Engineer: A leucine on a loop just beyond a strand marks this site on a DUF2283 domain-containing protein from Pseudomonadaceae.

The target: MKLESNSDFEIVRFSDSRYEKLTAEVRYKGEPIAQINQDKKNYELEIFADLKTAVLIVPLEEFLESLKLAKNALL

The starting minibinder: SSSSKYSIIINLESFDDEFVEASRELIERAREEEGEEEEEESSLEPIISEEEFEKLPPRVREVVEEAPPPIARLILLAYLALKELNS

Predicted starting complex, target first:
């Protein structure tokens, strides 16, 4: 699911072996940059940094909106 | 490997102190692996204005200022995301 039809941000739900419940991952230009995980009773935010990639330079407002959509996708 | 991949994991119900603790652990890992990298990246554009930065809790501001610039950016993004998701 993309944030908007022309957005570089995409939200994907998937199973991560670290967690019992589904995870929602945010991708920027195809690269995973963050995910919302469910650990038992809690949601966790994980943000990935590769000092050579887009996590350091992302459109802030779209990034924050993508995370809200990702969290909502798990509700 | 010489990979510079890092992540920070934050419980969405975290208090600021828990966030700061996680951030300091990340800084320590980065320092052990990278040394002083900040001079190379001092030209990175700020994520938020100086005015907005000054509104952050003092402990959060301190840890962002302590970190090497790429790590500081990650910490700041994580904090802004934490607050957005709980707003």
């Amino acid at each position: 699911m993309k944030l908007e039809s022309n957005s570089d941000f995409e939200i994907v739900r998937f199973s991560d072996s670290r967690y019992e419940k589904l995870t929602a991952e945010v991708r920027y230009k195809g690269e995973p940059i963050a995910q919302i995980n469910q650990d038992k009773k809690n949601y966790e935010l994980e943000i990935f940094a590769d000092l050579k990639t887009a996590v350091l330079i992302v459109p802030l407002e779209e990034f924050l909106e993508s995370l809200k959509l990702a969290k909502n996708a798990l509700l | 490997s010489s990979s510079s991949k890092y992540s920070i994991i934050i419980n969405l119900e975290s208090f600021d102190d828990e966030f700061v603790e996680a951030s300091r652990e990340l800084i320590e890992r980065a320092r052990e692996e990278e040394g002083e990298e900040e001079e190379e990246e001092s030209s990175l554009e700020p994520i938020i204005s100086e005015e907005e930065f000054e509104k952050l809790p003092p402990r959060v501001r301190e840890v962002v200022e302590e970190a090497p610039p790429p790590i500081a950016r990650l910490i700041l993004l994580a904090y802004l995301a934490l607050k957005e998701l709980n707003s």

Analyst: All structures and binding effects here are computed, not measured. The binder's first strand pairs with the target backbone from Tyr43 to that leucine, Leu51, while its fourth helix lies against target Leu60, Phe63, Leu64 and Leu67.

Engineer: Predict engagement when the binder has lysine in place of Ser7, tyrosine in place of Leu12 and isoleucine in place of Arg73.

Analyst: Probably far weaker. The original residues hydrogen-bond to target Glu46, Tyr43 and Leu56, respectively. The variant has no reliable pose, leaving the cause unclear.

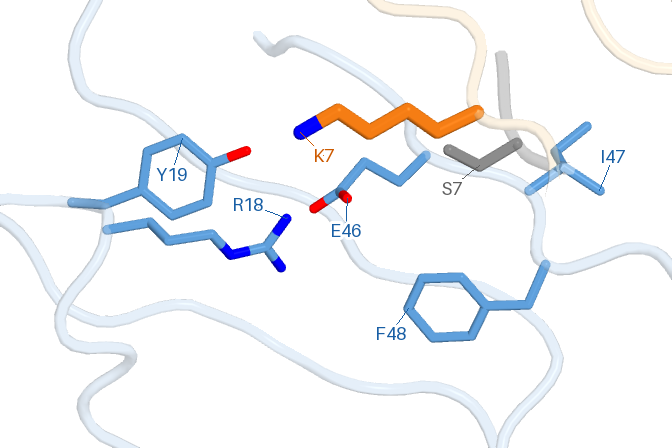
Lysine in place of Ser7 near target Glu46 and Phe48, with old side chains gray, new ones orange and target residues blue. Only one of the repeated predictions is pictured each time, with dashes for its possible hydrogen bonds; some don't hold up in repeat predictions, and the text doesn't count them.

Engineer: Do arginine in place of Ile10, serine in place of Arg73 and isoleucine in place of Leu85 make a better binder?

Analyst: No, a worse one is predicted. Positions 10 and 73 lose their hydrogen bonds, and the pose shifts. Ile85 reaches target Ile36, but backbone pairing with target Leu45, Ile47 and Ala49 disappears, probably outweighing that.

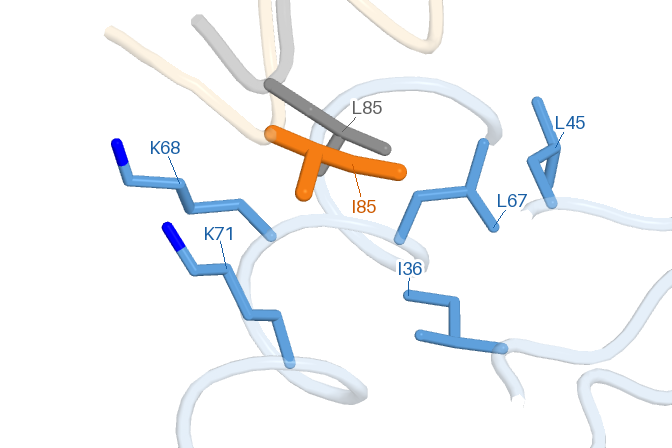
Isoleucine in place of Leu85 near target Ile36, Leu67 and Lys71.

Engineer: I need to at least match the running best. Do proline in place of Asn11, isoleucine in place of Arg73 and methionine in place of Leu74 clear that bar?

Analyst: Yes, they are predicted to surpass it, and all carry forward. Pro11 gives up target Asn42, Ile73 trades a hydrogen bond for packing against target Leu56, and Met74 leaves target Ile47 for Phe48 and Leu56. Broader nonpolar coverage may explain the gain.

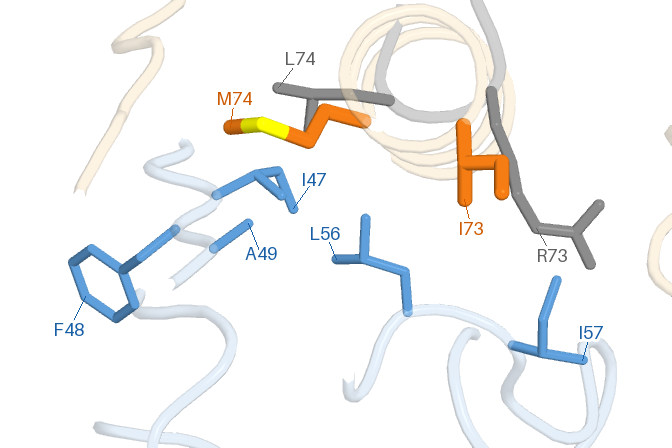
Methionine in place of Leu74 and isoleucine in place of Arg73 near target Phe48, Ala49 and Leu56.

Engineer: Suppose we introduce tryptophan in place of Ser4 and methionine in place of Leu12. What happens to binding?

Analyst: It probably weakens. Met12 keeps leucine's contacts, but Trp4 loses serine's hydrogen bonds to target Asp50 and Leu51, which looks the likelier cost.

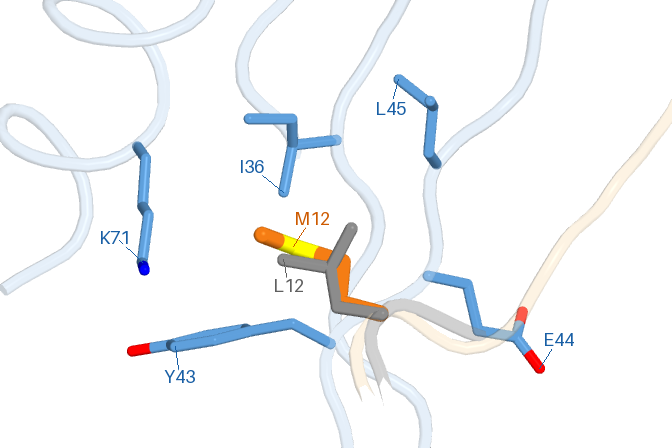
Methionine in place of Leu12 near target Tyr43, Glu44 and Lys71.

Engineer: Would skipping valine in place of Ser4, glycine in place of Ala78 and tyrosine in place of Glu84 mean missing a better binder?

Analyst: No, predicted binding declines. Tyr84 hydrogen-bonds to target Glu65 but, being neutral, forfeits the salt bridge to Lys68. Val4 loses serine's hydrogen bonds, while position 78 stays peripheral.

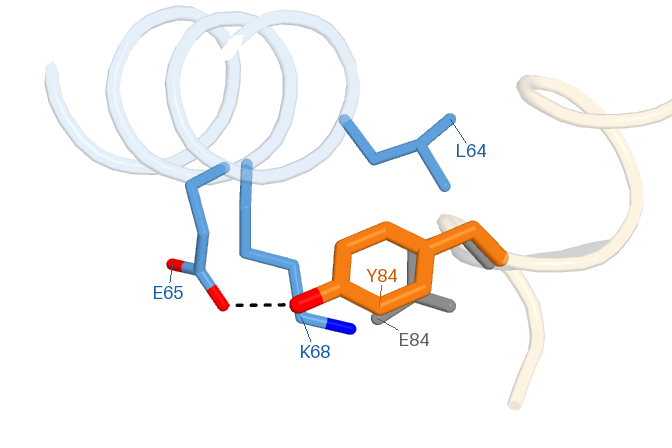
Tyrosine in place of Glu84 near target Leu64, Glu65 and Lys68.

Engineer: Predict engagement with histidine in place of Lys5 and glutamine in place of Leu85.

Analyst: Probably much weaker. His5 adds a hydrogen bond to target Asp50 as binder Ser4 loses its own. Leu85 rests against target Leu67, Lys68 and Lys71, whereas polar glutamine only grazes them, suggesting this patch prefers hydrocarbon.

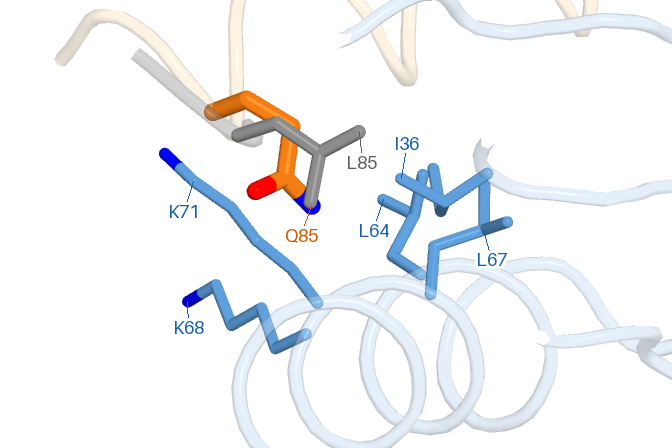
Glutamine in place of Leu85 near target Leu67, Lys68 and Lys71.

Engineer: Do arginine in place of both Ile8 and Glu34, and asparagine in place of Leu82, improve the binder?

Analyst: No, it is predicted to be far worse, with no dependable pose. Glu34 and Leu82 have little target contact, but Ile8 pairs and packs with target Ile47, where a charge may be unwelcome.

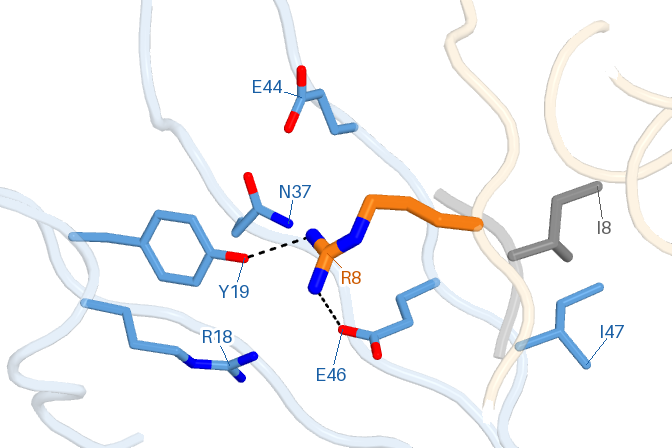
Arginine in place of Ile8 near target Glu46 and Ile47.

Engineer: Can threonine in place of both Ile8 and Leu80, with arginine in place of Met74, match the running best?

Analyst: No, the prediction falls far short. Thr8 still pairs with target Ile47 but stops packing there, and Thr80 leaves target Leu60 for Leu64. Arg74 bonds to target Phe48's backbone but loses Leu56. Polar groups seem ill-suited to this greasy surface.

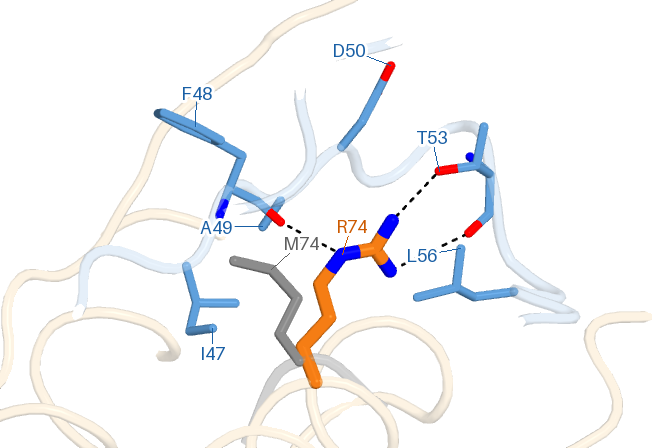
Arginine in place of Met74 near target Phe48, Ala49 and Leu56.

Engineer: Suppose we put valine in place of Ile10, proline in place of Ala78 and phenylalanine in place of Leu85. What follows?

Analyst: Binding probably weakens sharply. Val10 preserves strand pairing, but Phe85 loses target Leu67. Pro78 gains packing against target Ile47, though proline may distort its helix.

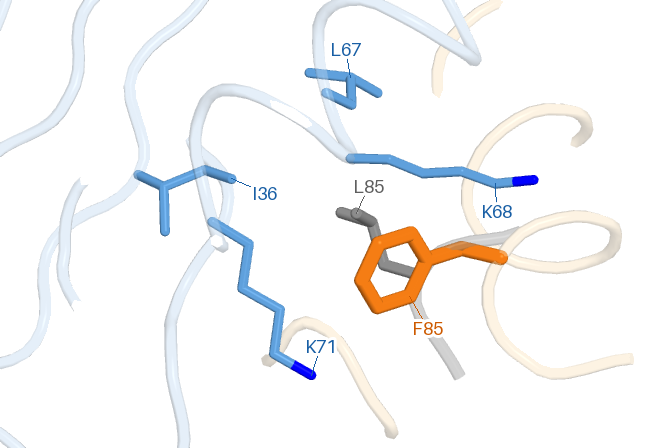
Phenylalanine in place of Leu85 near target Leu67, Lys68 and Lys71.

Engineer: If I drop glycine in place of Ser4, arginine in place of Lys5 and lysine in place of Pro70, do I miss an improvement?

Analyst: No, modelled binding declines. Gly4 keeps the backbone bond to target Leu51 but has no hydroxyl for Asp50. Arg5 loosens from that aspartate, and Lys70 exchanges target Leu51 for Ala54.

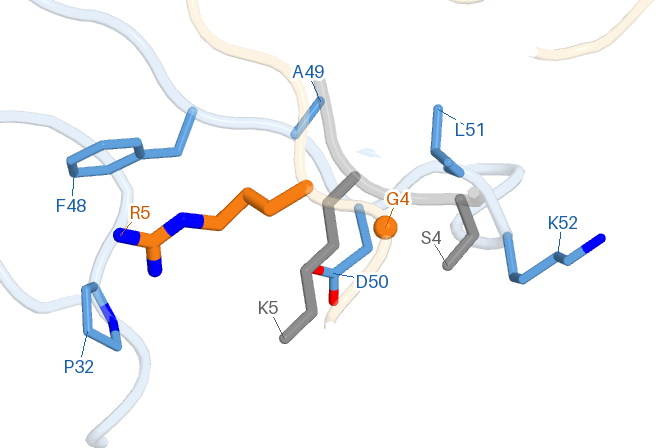
Glycine in place of Ser4 and arginine in place of Lys5 near target Asp50, Leu51 and Lys52.

Engineer: Predict the consequence of histidine in place of Leu12, serine in place of Ala78 and proline in place of Leu82.

Analyst: Probably far weaker engagement, and no trustworthy pose emerges. Losing Leu12's packing against target Tyr43 and Lys71 could matter. The other positions hardly meet the target, although proline could break their helix.

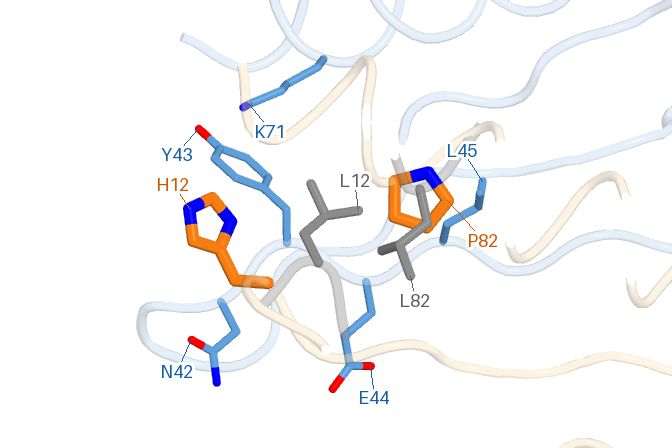
Histidine in place of Leu12 and proline in place of Leu82 near target Tyr43, Leu45 and Lys71.

Engineer: Is the binder better with phenylalanine in place of Ser4 and tryptophan in place of both Tyr6 and its own Ile47?

Analyst: No, it is predicted to be worse. Trp6 keeps tyrosine's contacts and Trp47 gains packing along target Val55 to Ile57. Phe4, however, loses the hydrogen bonds to target Asp50 and Leu51, perhaps the greater effect.

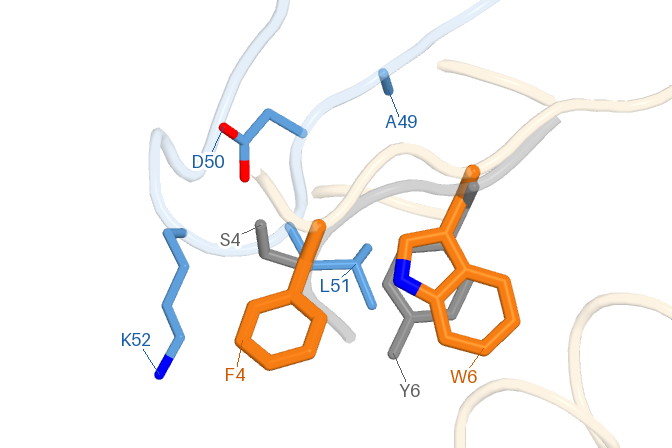
Tryptophan in place of Tyr6 and phenylalanine in place of Ser4 near target Ala49, Leu51 and Lys52.

Engineer: Are glutamate in place of Ser4 and lysine in place of Leu12 at least as good as the running best?

Analyst: No, predicted binding falls far short. Without a credible pose, causes are speculative: Glu4 might repel target Asp50, serine's former partner, and Lys12 might repel target Lys71, where leucine packs.

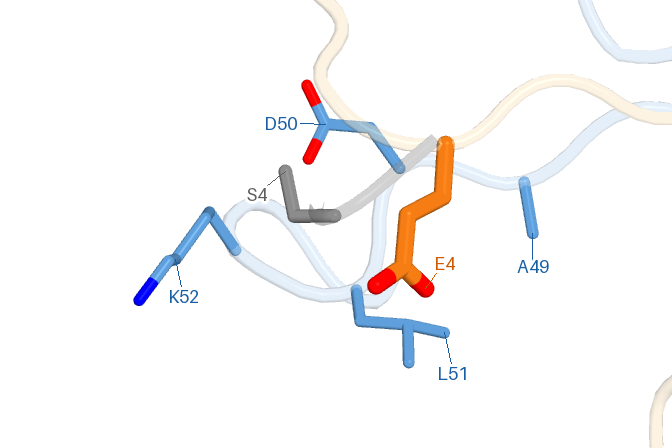
Glutamate in place of Ser4, laid onto the earlier design's pose, near target Asp50 and Lys52.

Engineer: Suppose we introduce glutamate in place of Asp17 and glycine in place of Ala81. What happens to binding?

Analyst: It likely improves, and both mutations carry forward. Position 17 still has no lasting target contact, and position 81 only brushes the target, so their contacts don't explain it. Elsewhere, binder Ile47 gains target Leu60 and binder Met74 gains target Ile47, possibly reflecting closer seating.

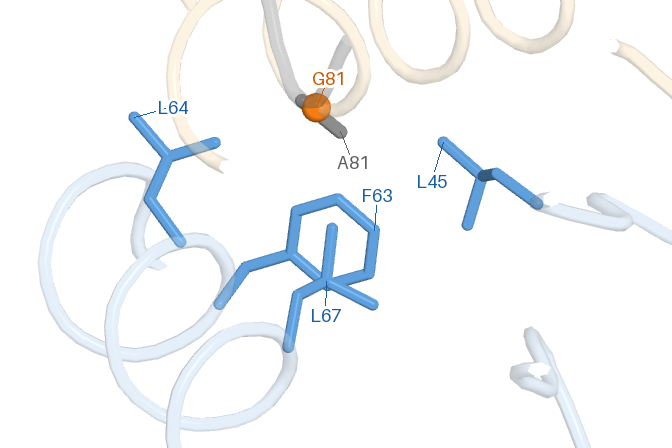
Glycine in place of Ala81 near target Leu45, Leu64 and Leu67.

Engineer: Would omitting valine in place of Leu12, methionine in place of binder Leu56 and leucine in place of Met74 cost me a better binder?

Analyst: No, computed binding declines steeply. Val12 loses target Lys71, Leu74 loses target Phe48, and position 56 stays off the interface. Shorter reach at 12 and 74 may be responsible.

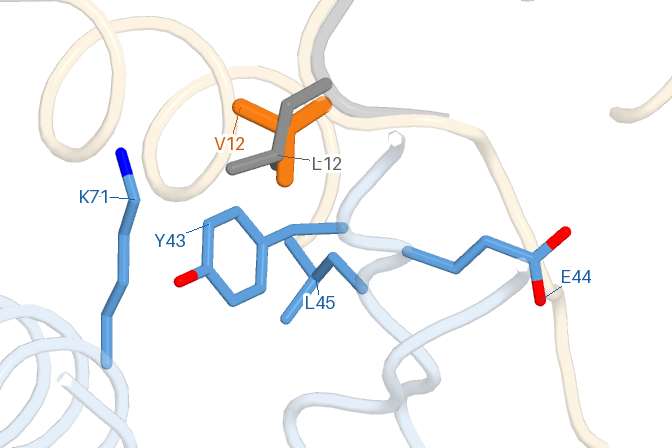
Valine in place of Leu12 near target Tyr43, Glu44 and Lys71.

Engineer: Predict engagement for a round with lysine in place of Ile10 and tryptophan in place of Leu85.

Analyst: Probably much weaker. Lys10 loses the backbone bond to target Leu45, while bulky Trp85 swaps target Leu67 and Lys68 for Ile36 and Tyr43. Either could unsettle this end of the interface.

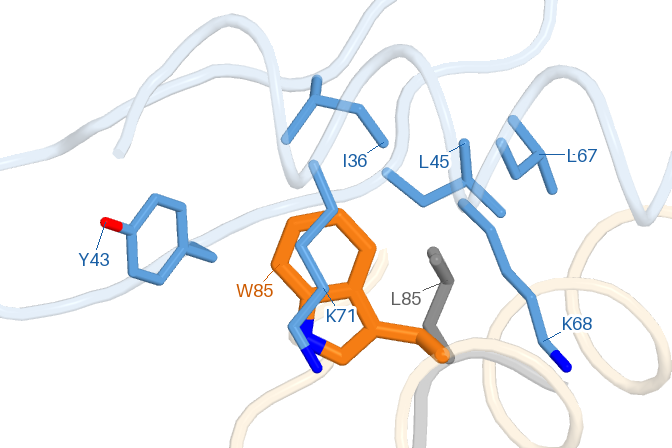
Tryptophan in place of Leu85 near target Ile36, Tyr43 and Lys71.

Engineer: Do methionine in place of Ile10, lysine in place of Pro46 and isoleucine in place of Pro70 make a better binder?

Analyst: Yes, by prediction, and all carry forward. Met10 keeps the bond to target Leu45, and Lys46 stays against target Ile57. Ile70 retains target Leu51 and adds Ala54, a plausible nonpolar gain, though no mutation is tested alone.

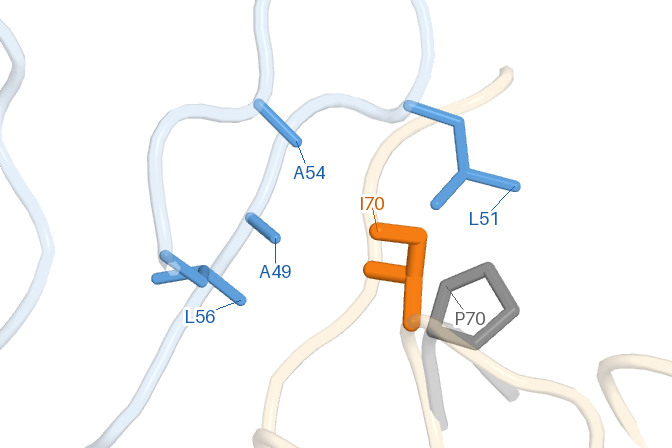
Isoleucine in place of Pro70 near target Leu51 and Ala54.

Engineer: Do asparagine in place of Lys5, phenylalanine in place of Ile73 and isoleucine in place of Glu84 measure up to the running best?

Analyst: No, they are expected to fall far short. Asn5 stays against target Asp50 and Phe73 adds target Val58, but Ile84 cannot form the salt bridge to target Lys68. Binder Ser4 also loses its bond to Asp50. Those polar losses may outweigh the added packing.

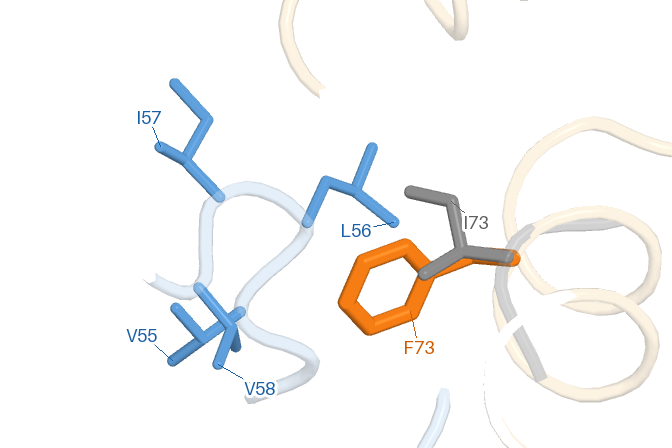
Phenylalanine in place of Ile73 near target Leu56 and Val58.

Engineer: Which design is best overall?

Analyst: The one carrying Met10, Pro11, Glu17, Lys46, Ile70, Ile73, Met74 and Gly81. It is predicted to bind far better than the start, with a confidently modelled interface.

Its sequence: SSSSKYSIIMPLESFDEEFVEASRELIERAREEEGEEEEEESSLEKIISEEEFEKLPPRVREVVEEAPPIIAIMILLAYLGLKELNS

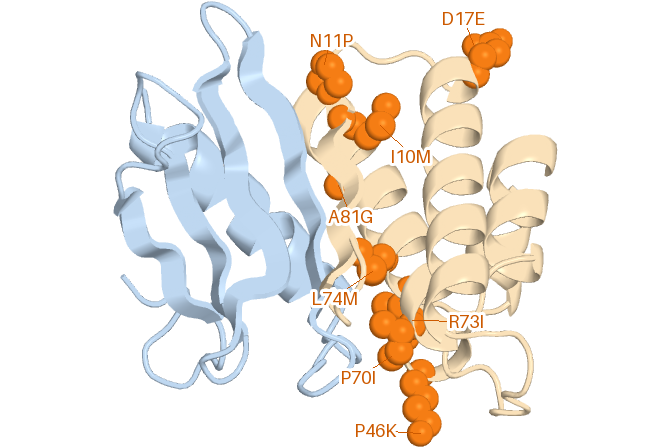
The final complex, with the target pale blue, the binder pale orange and side chains that differ from the start as orange spheres.

Engineer: What does this target want from a binder?

Analyst: The predictions favor backbone pairing through binder positions 4, 6, 8, 10 and 12, with serine at 4 for target Asp50, nonpolar residues at 8 and 10, and leucine at 12 for target Tyr43 and Lys71. On the binder helix, they favor hydrophobic side chains at 70, 73, 74, 77 and 80, glutamate at 84 for target Lys68, and leucine at 85 against target Leu67.

They disfavor charges at 8, 10, 12 and 74, proline at 78 or 82, and every tried replacement of Ser4, Leu12, Glu84 or Leu85. Because the mutations come in groups, each single-position preference remains an inference.